# Swaps in a minibinder against a SoxY domain

The target is an Ig-like SoxY domain-containing protein.

Target sequence: MTLDRRHFLRGAAVSVALVLVSPSALRAAQGTEWEDWRDGILDGREATEGGIDLDLPNIAENGAQVPLGVRIDNPMTEDDHVRAIHVIATRNPAPDIGSFHLTPHLARAEAFTRIRLAEEQEILVLAELSDGRVLAQAARITVSVGGCAT

Starting binder: MFLYFKDYYAKIERDYDENGELVRFEVYIYDKKTNKKILSFSLSPELSIKEIKEMLEEDYGLEAED

This is the structural model for those sequences.
Amino acid sequence: MTLDRRHFLRGAAVSVALVLVSPSALRAAQGTEWEDWRDGILDGREATEGGIDLDLPNIAENGAQVPLGVRIDNPMTEDDHVRAIHVIATRNPAPDIGSFHLTPHLARAEAFTRIRLAEEQEILVLAELSDGRVLAQAARITVSVGGCAT
Amino acid sequence: MFLYFKDYYAKIERDYDENGELVRFEVYIYDKKTNKKILSFSLSPELSIKEIKEMLEEDYGLEAED
């Protein structure tokens, strides 16, 4: 099983005229865009759990204005830095809610944003390191009033 | 468009799909002295420009230009 089928169509070189329908393919219609987005970022790499400090509330009364902070303890040098941080909403209509591309000119490996969440869900954060490793951290948040309309 | 801060400037671009619908804001942060890009990010189009500016000021600590 290859990750190529789970990449977004952008950059796919394989013309798949027909996807063989199997029980997994019927369940794959239930597979979400977030898994495909995640797999595209991973690009065949395996993520390591941990090493990411997430500042995300457990409960947001209003899903339209949810603060998120991401911090990684990293020296941020030319040879050892966080290259990218990706924030994935696993139950939003569009899962790719933010991507942050850092340089070693930054003193700290941090990303901050305001996010809109449609409903209670897990937020998946992936961090790509300059040496090719990927760190992963998930956190669940409850949302009383959903903030995402599209 | 550009936003200017004391030590940095931000370029904000709108990214559209094939149907002309806004799909992302692309934000690029540059050091004013060196003109080097130090940070960029791709954000959900559900945020407003005002919210992006507030995020840069409040969360990233970019100081307003005098």

All structures and outcomes here are computed, so experiments could tell a different story.

## I38→L + S40→A

How does I38→L + S40→A affect the binder? It probably underperforms the baseline, here the starting design. Binder strand residues I38 and S40 make backbone hydrogen bonds to target T103 and H101, and I38 rests against H105. Both replacements could keep such bonds, but the variant has no reliable pose to show what changes.

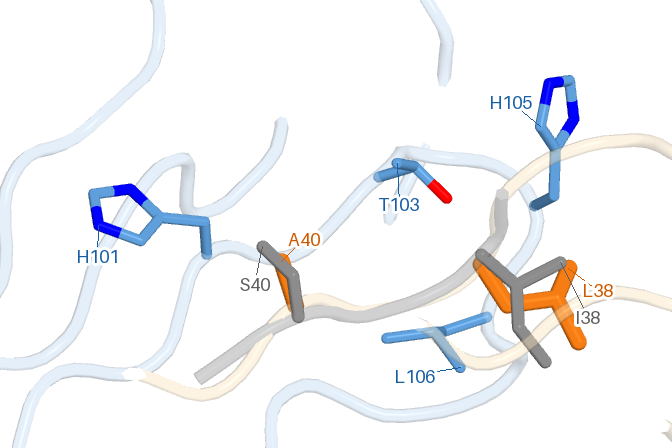
I38→L + S40→A near target H101, T103, H105 and L106, with old side chains gray, new ones orange and target residues blue. The close-ups each come from a single predicted structure, whose polar contacts are dashed; the description keeps to bonds found in a majority of the models.

## R24→L + E46→D

Would R24→L + E46→D outcompete the baseline? No, it is predicted to lose heavily. Binder R24 forms a salt bridge with target D96, while loop residue E46 lies against target R116. Leucine removes a charge and aspartate shortens the reach, but with placement uncertain, neither can be singled out.

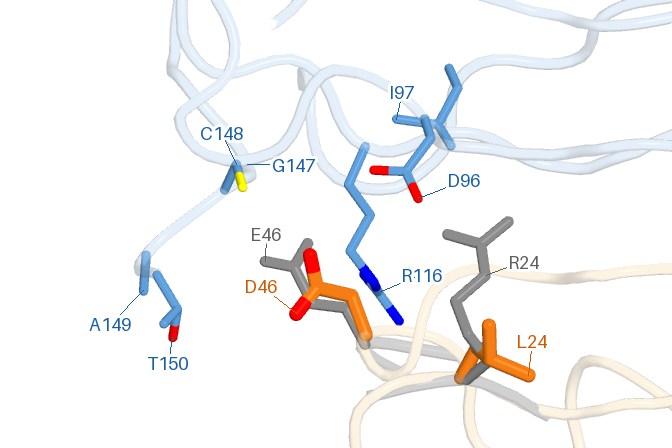
R24→L + E46→D laid onto the earlier pose, near target D96, I97 and R116.

## R24→Q + S40→R

What does R24→Q + S40→R do to binding? Predicted strength drops sharply. Neutral glutamine cannot keep the salt bridge to target D96, and arginine adds bulk and charge where the binder's strand pairs with target H101. Either could matter, and no convincing pose emerges.

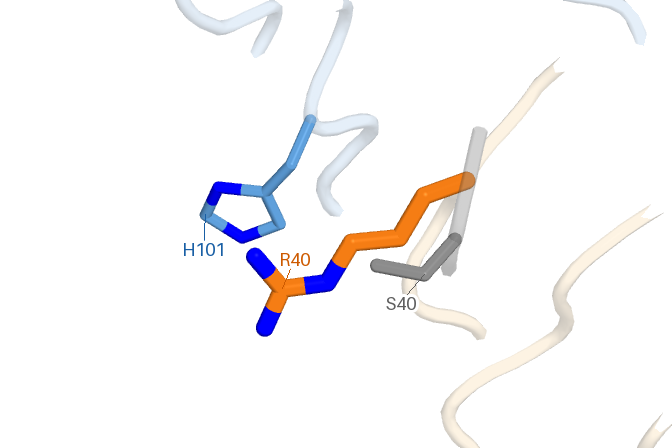
S40→R beside target H101.

## L39→H + D59→V

How does L39→H + D59→V compare with the baseline? It probably falls far short, and its pose is unresolved. Binder L39 nestles against target L102 and L106, greasy surroundings that may suit histidine poorly. On the binder's helix, D59 touches target F112 and forms a salt bridge with R114 that valine cannot make.

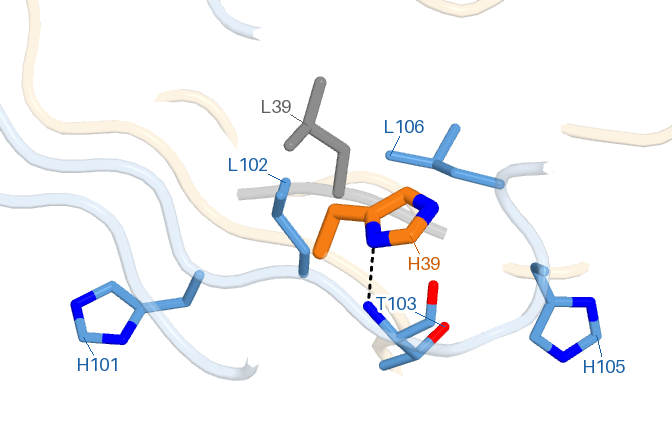
L39→H among target H101, L102, T103, H105 and L106.

## I38→S + D59→N

Would I38→S + D59→N beat the baseline? No, it would plausibly lose by a wide margin. Serine offers little surface to target H105, and asparagine keeps aspartate's shape without its charge for target R114. These remain possible explanations, since the variant cannot be placed with confidence.

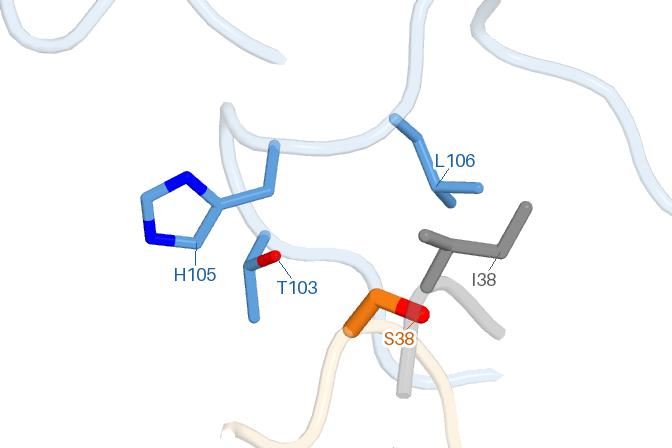
I38→S near target T103, H105 and L106.

## L47→I

What is the impact of L47→I? Predicted binding strength increases, and this variant becomes the baseline. In a binder loop, L47 leans on target R114, whereas isoleucine only grazes it. The contacts do not explain the gain.

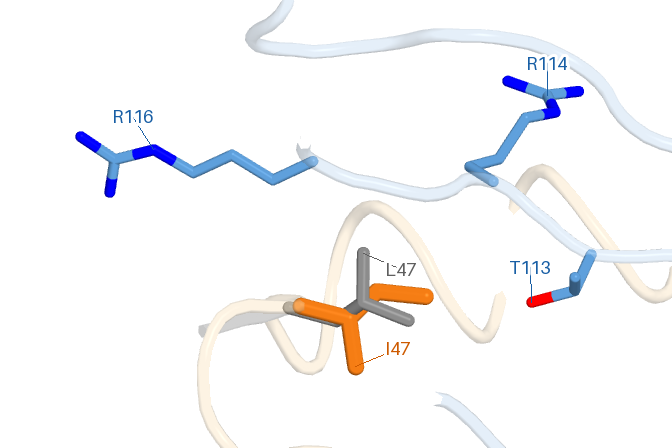
L47→I near target T113, R114 and R116.

## S44→R + Y60→A

How does S44→R + Y60→A fare? It probably underperforms the baseline badly. Binder S44 pairs its backbone with target I97; in a shifted pose, arginine touches A94, D96 and I97 and forms a salt bridge with D96. However, alanine loses Y60's packing and hydrogen bond with target F112, and binder L43 leaves target F100. Those losses may outweigh the new charge pair.

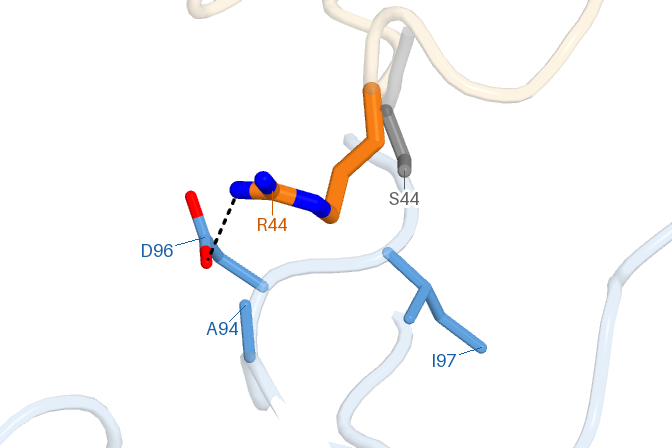
S44→R with target A94, D96 and I97.

## R24→E + E58→R

Would R24→E + E58→R outcompete the baseline? No, a heavy loss is predicted. Binder R24 pairs with target D96, and helix residue E58 with target R114. Reversing both charges would put like against like, so repulsion is a reasonable guess, though there is no trustworthy pose to check.

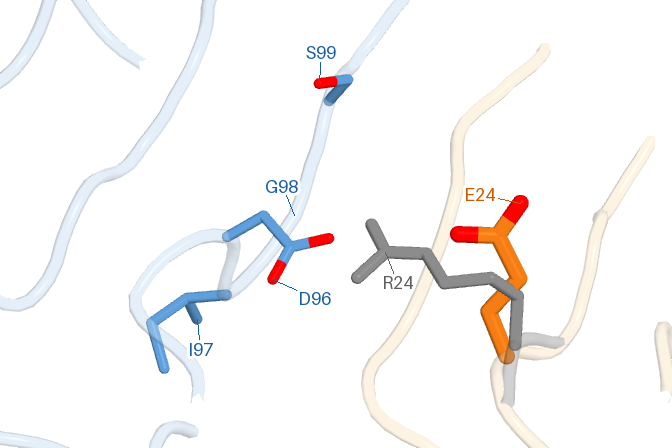
R24→E laid onto the earlier pose, near target D96, I97, G98 and S99.

## N35→D + S42→T

How does N35→D + S42→T change binding? Predicted strength rises greatly, making this the new baseline. Binder loop position 35 has no lasting target contact before or after. T42 keeps serine's backbone pairing with target S99, and adds hydrogen bonds to the S99 backbone and to T113. Threonine's branched side chain favors strands, which may help, though the two swaps share the credit.

The pose also shifts. Binder K37 and I38 gain backbone bonds to target T103, and I38 reaches L106, while binder L39, L43 and S44 lose contacts with target L102, F100 and I97, respectively.

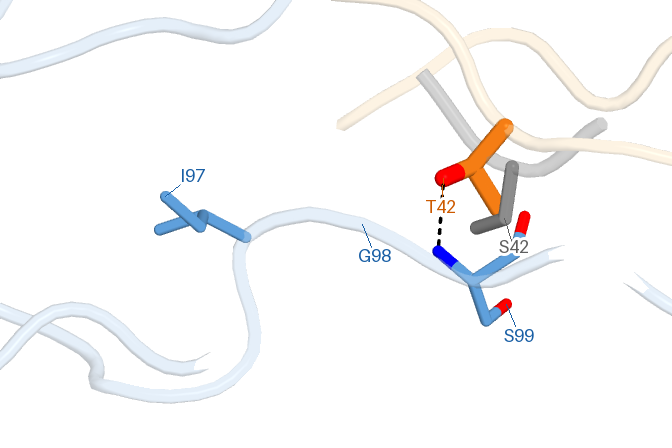
S42→T near target I97, G98 and S99, with the old binder laid onto the new pose.

## K37→L + S44→F

How does K37→L + S44→F measure up? It probably outperforms the baseline, and both swaps carry forward. Binder L37 keeps lysine's backbone bond to target T103 and adds packing there. S44, by now hydrogen-bonded to target A64 and R114 and touching I115, gives way to a ring that spans Q65, R114, I115 and R116. The added nonpolar contact at these two loop positions may repay the lost bonds, along with binder P45's lost contact with target R116 and E46's with A64 and Q65.

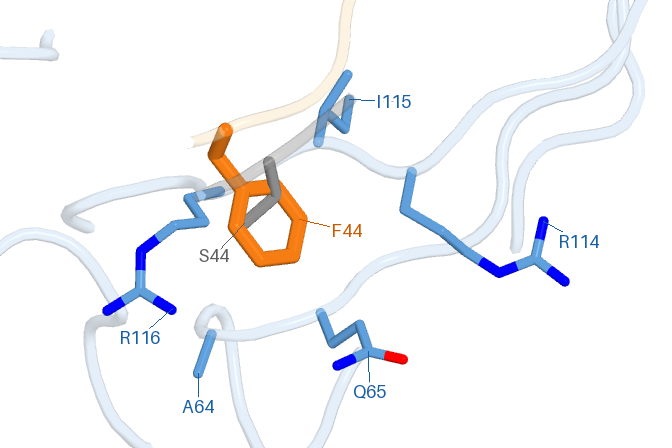
S44→F among target A64, Q65, R114, I115 and R116.

## F41→Y + D59→A

Would F41→Y + D59→A displace the baseline? No, it is expected to be far weaker. Binder Y41 still meets target F100, and A59 still touches F112, but the salt bridge to R114 is gone. Binder T42 also loses two hydrogen bonds and L43 leaves target T113, although M55 and E58 gain contact with F112. The missing charge, the added hydroxyl or both could be responsible.

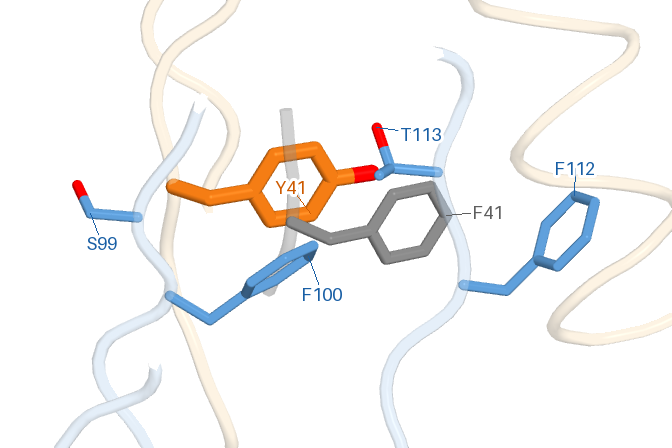
F41→Y near target S99, F100, F112 and T113.

## L39→Y + F41→N

What effect does L39→Y + F41→N have? Predicted binding weakens greatly, with no dependable pose. Binder L39 and F41 cover target L106 and F100. Tyrosine may crowd the first site, while small, polar asparagine is a poor substitute for a ring at the second.

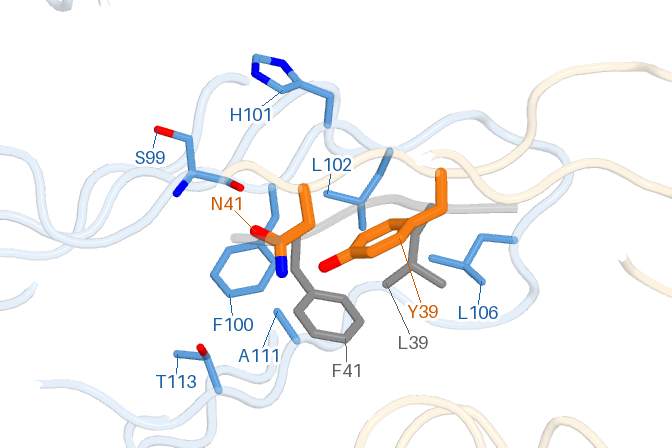
L39→Y + F41→N near target F100, L102 and L106.

## S40→A + M55→F

How does S40→A + M55→F compare? It probably matches the baseline, which stays in place. Binder A40 keeps the pairing with target H101, a main-chain interaction that needs no serine hydroxyl. On the helix, F55 retains methionine's contacts with target T113 and R114 and adds F112, but binder L43 loses T113, so the changes may cancel.

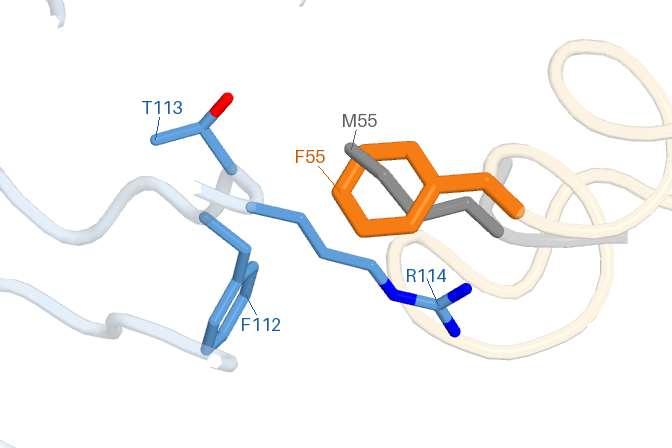
M55→F against target F112, T113 and R114.

## L43→M + Y60→Q

Would L43→M + Y60→Q outcompete the baseline? No, plausibly it would lose. Binder L43 sits against target T113 and R114, which methionine hardly reaches. Q60 keeps the hydrogen bond to target F112 but not tyrosine's packing on A111 and F112, suggesting that the bond cannot replace the ring. Elsewhere, binder L39 trades target L106 for F100 and L102, T42 loses its bond to T113, and D59 leaves F112.

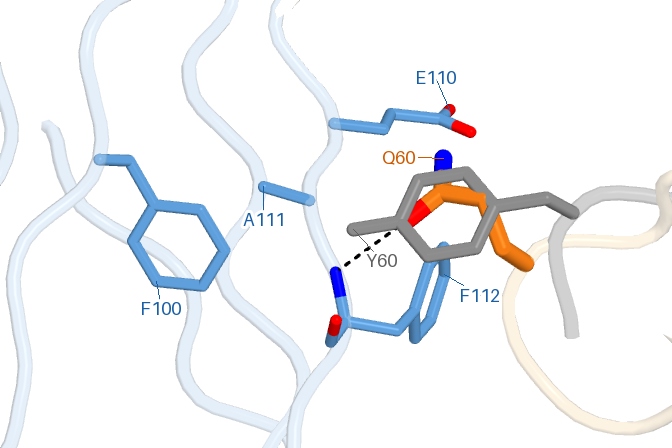
Y60→Q near target F100, E110, A111 and F112.

## E46→D

What is the impact of E46→D alone? Predicted binding strength decreases steeply. Aspartate keeps the salt bridge with target R116 but, one carbon shorter, no longer packs against it. Binder L43 and F44 lose target R114, and F44 trades Q65 for I97. Binder R24 regains its bridge to target D96, yet that does not compensate. Length appears to matter here as well as charge.

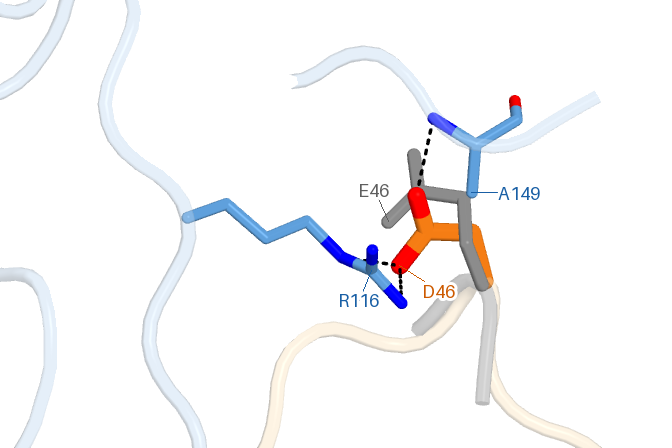
E46→D near target R116 and A149.

## L43→N + D59→E

How does L43→N + D59→E affect the binder? It probably ranks far below the baseline. Polar N43 only brushes target T113 and R114, where leucine fits closely. E59 still touches target F112 but loses the R114 salt bridge despite keeping its charge, perhaps because it is too long. Binder F44 also leaves target I115 and M55 leaves R114, while R24 again pairs with D96.

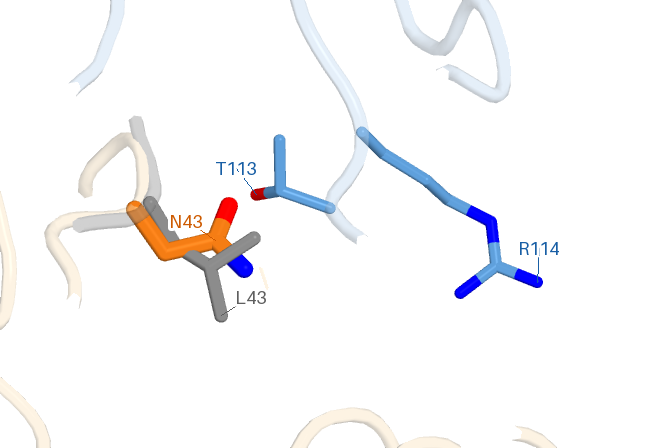
L43→N beside target T113 and R114.

## The final design

The best design carries L47→I, N35→D + S42→T and K37→L + S44→F. It is predicted to bind far better than the start, with a confidently modelled interface.

Final binder: MFLYFKDYYAKIERDYDENGELVRFEVYIYDKKTDKLILSFTLFPEISIKEIKEMLEEDYGLEAED

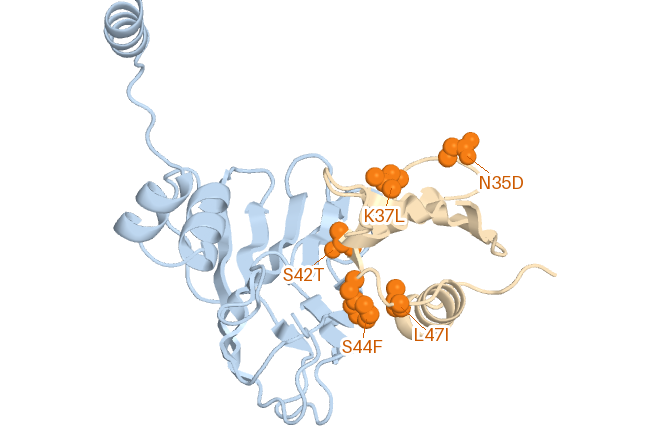
The final complex, with the target pale blue, the binder pale orange and the changed side chains as orange spheres.

## What this target wants

The predictions favor a binder strand whose backbone pairs with target T103, H101 and S99 through positions 38, 40 and 42. Position 40 seems to accept serine or alanine, and the best design has threonine at 42. Hydrophobic side chains flank this pairing: binder L37 on target T103, I38 on H105 and L106, L39 on L106, F41 on F100, and L43 on T113 and R114.

Beyond the strand, they favor an aromatic at binder 44 across target Q65 and R114 to R116, a large nonpolar residue at 55, and tyrosine at 60 against target A111 and F112. Isoleucine is preferred to leucine at 47, for unclear reasons. The target's arginines appear to want acids of particular lengths: glutamate at binder 46 for R116, and aspartate at 59 for R114.

The predictions argue against shortening binder E46, replacing D59, removing the Y60 ring or making the strand's hydrophobic residues polar. Replacing R24 also fares poorly in the early pose, though it has no steady target contact in the final one. Only the E46 warning rests on a single swap; the others come from pairs and are less certain.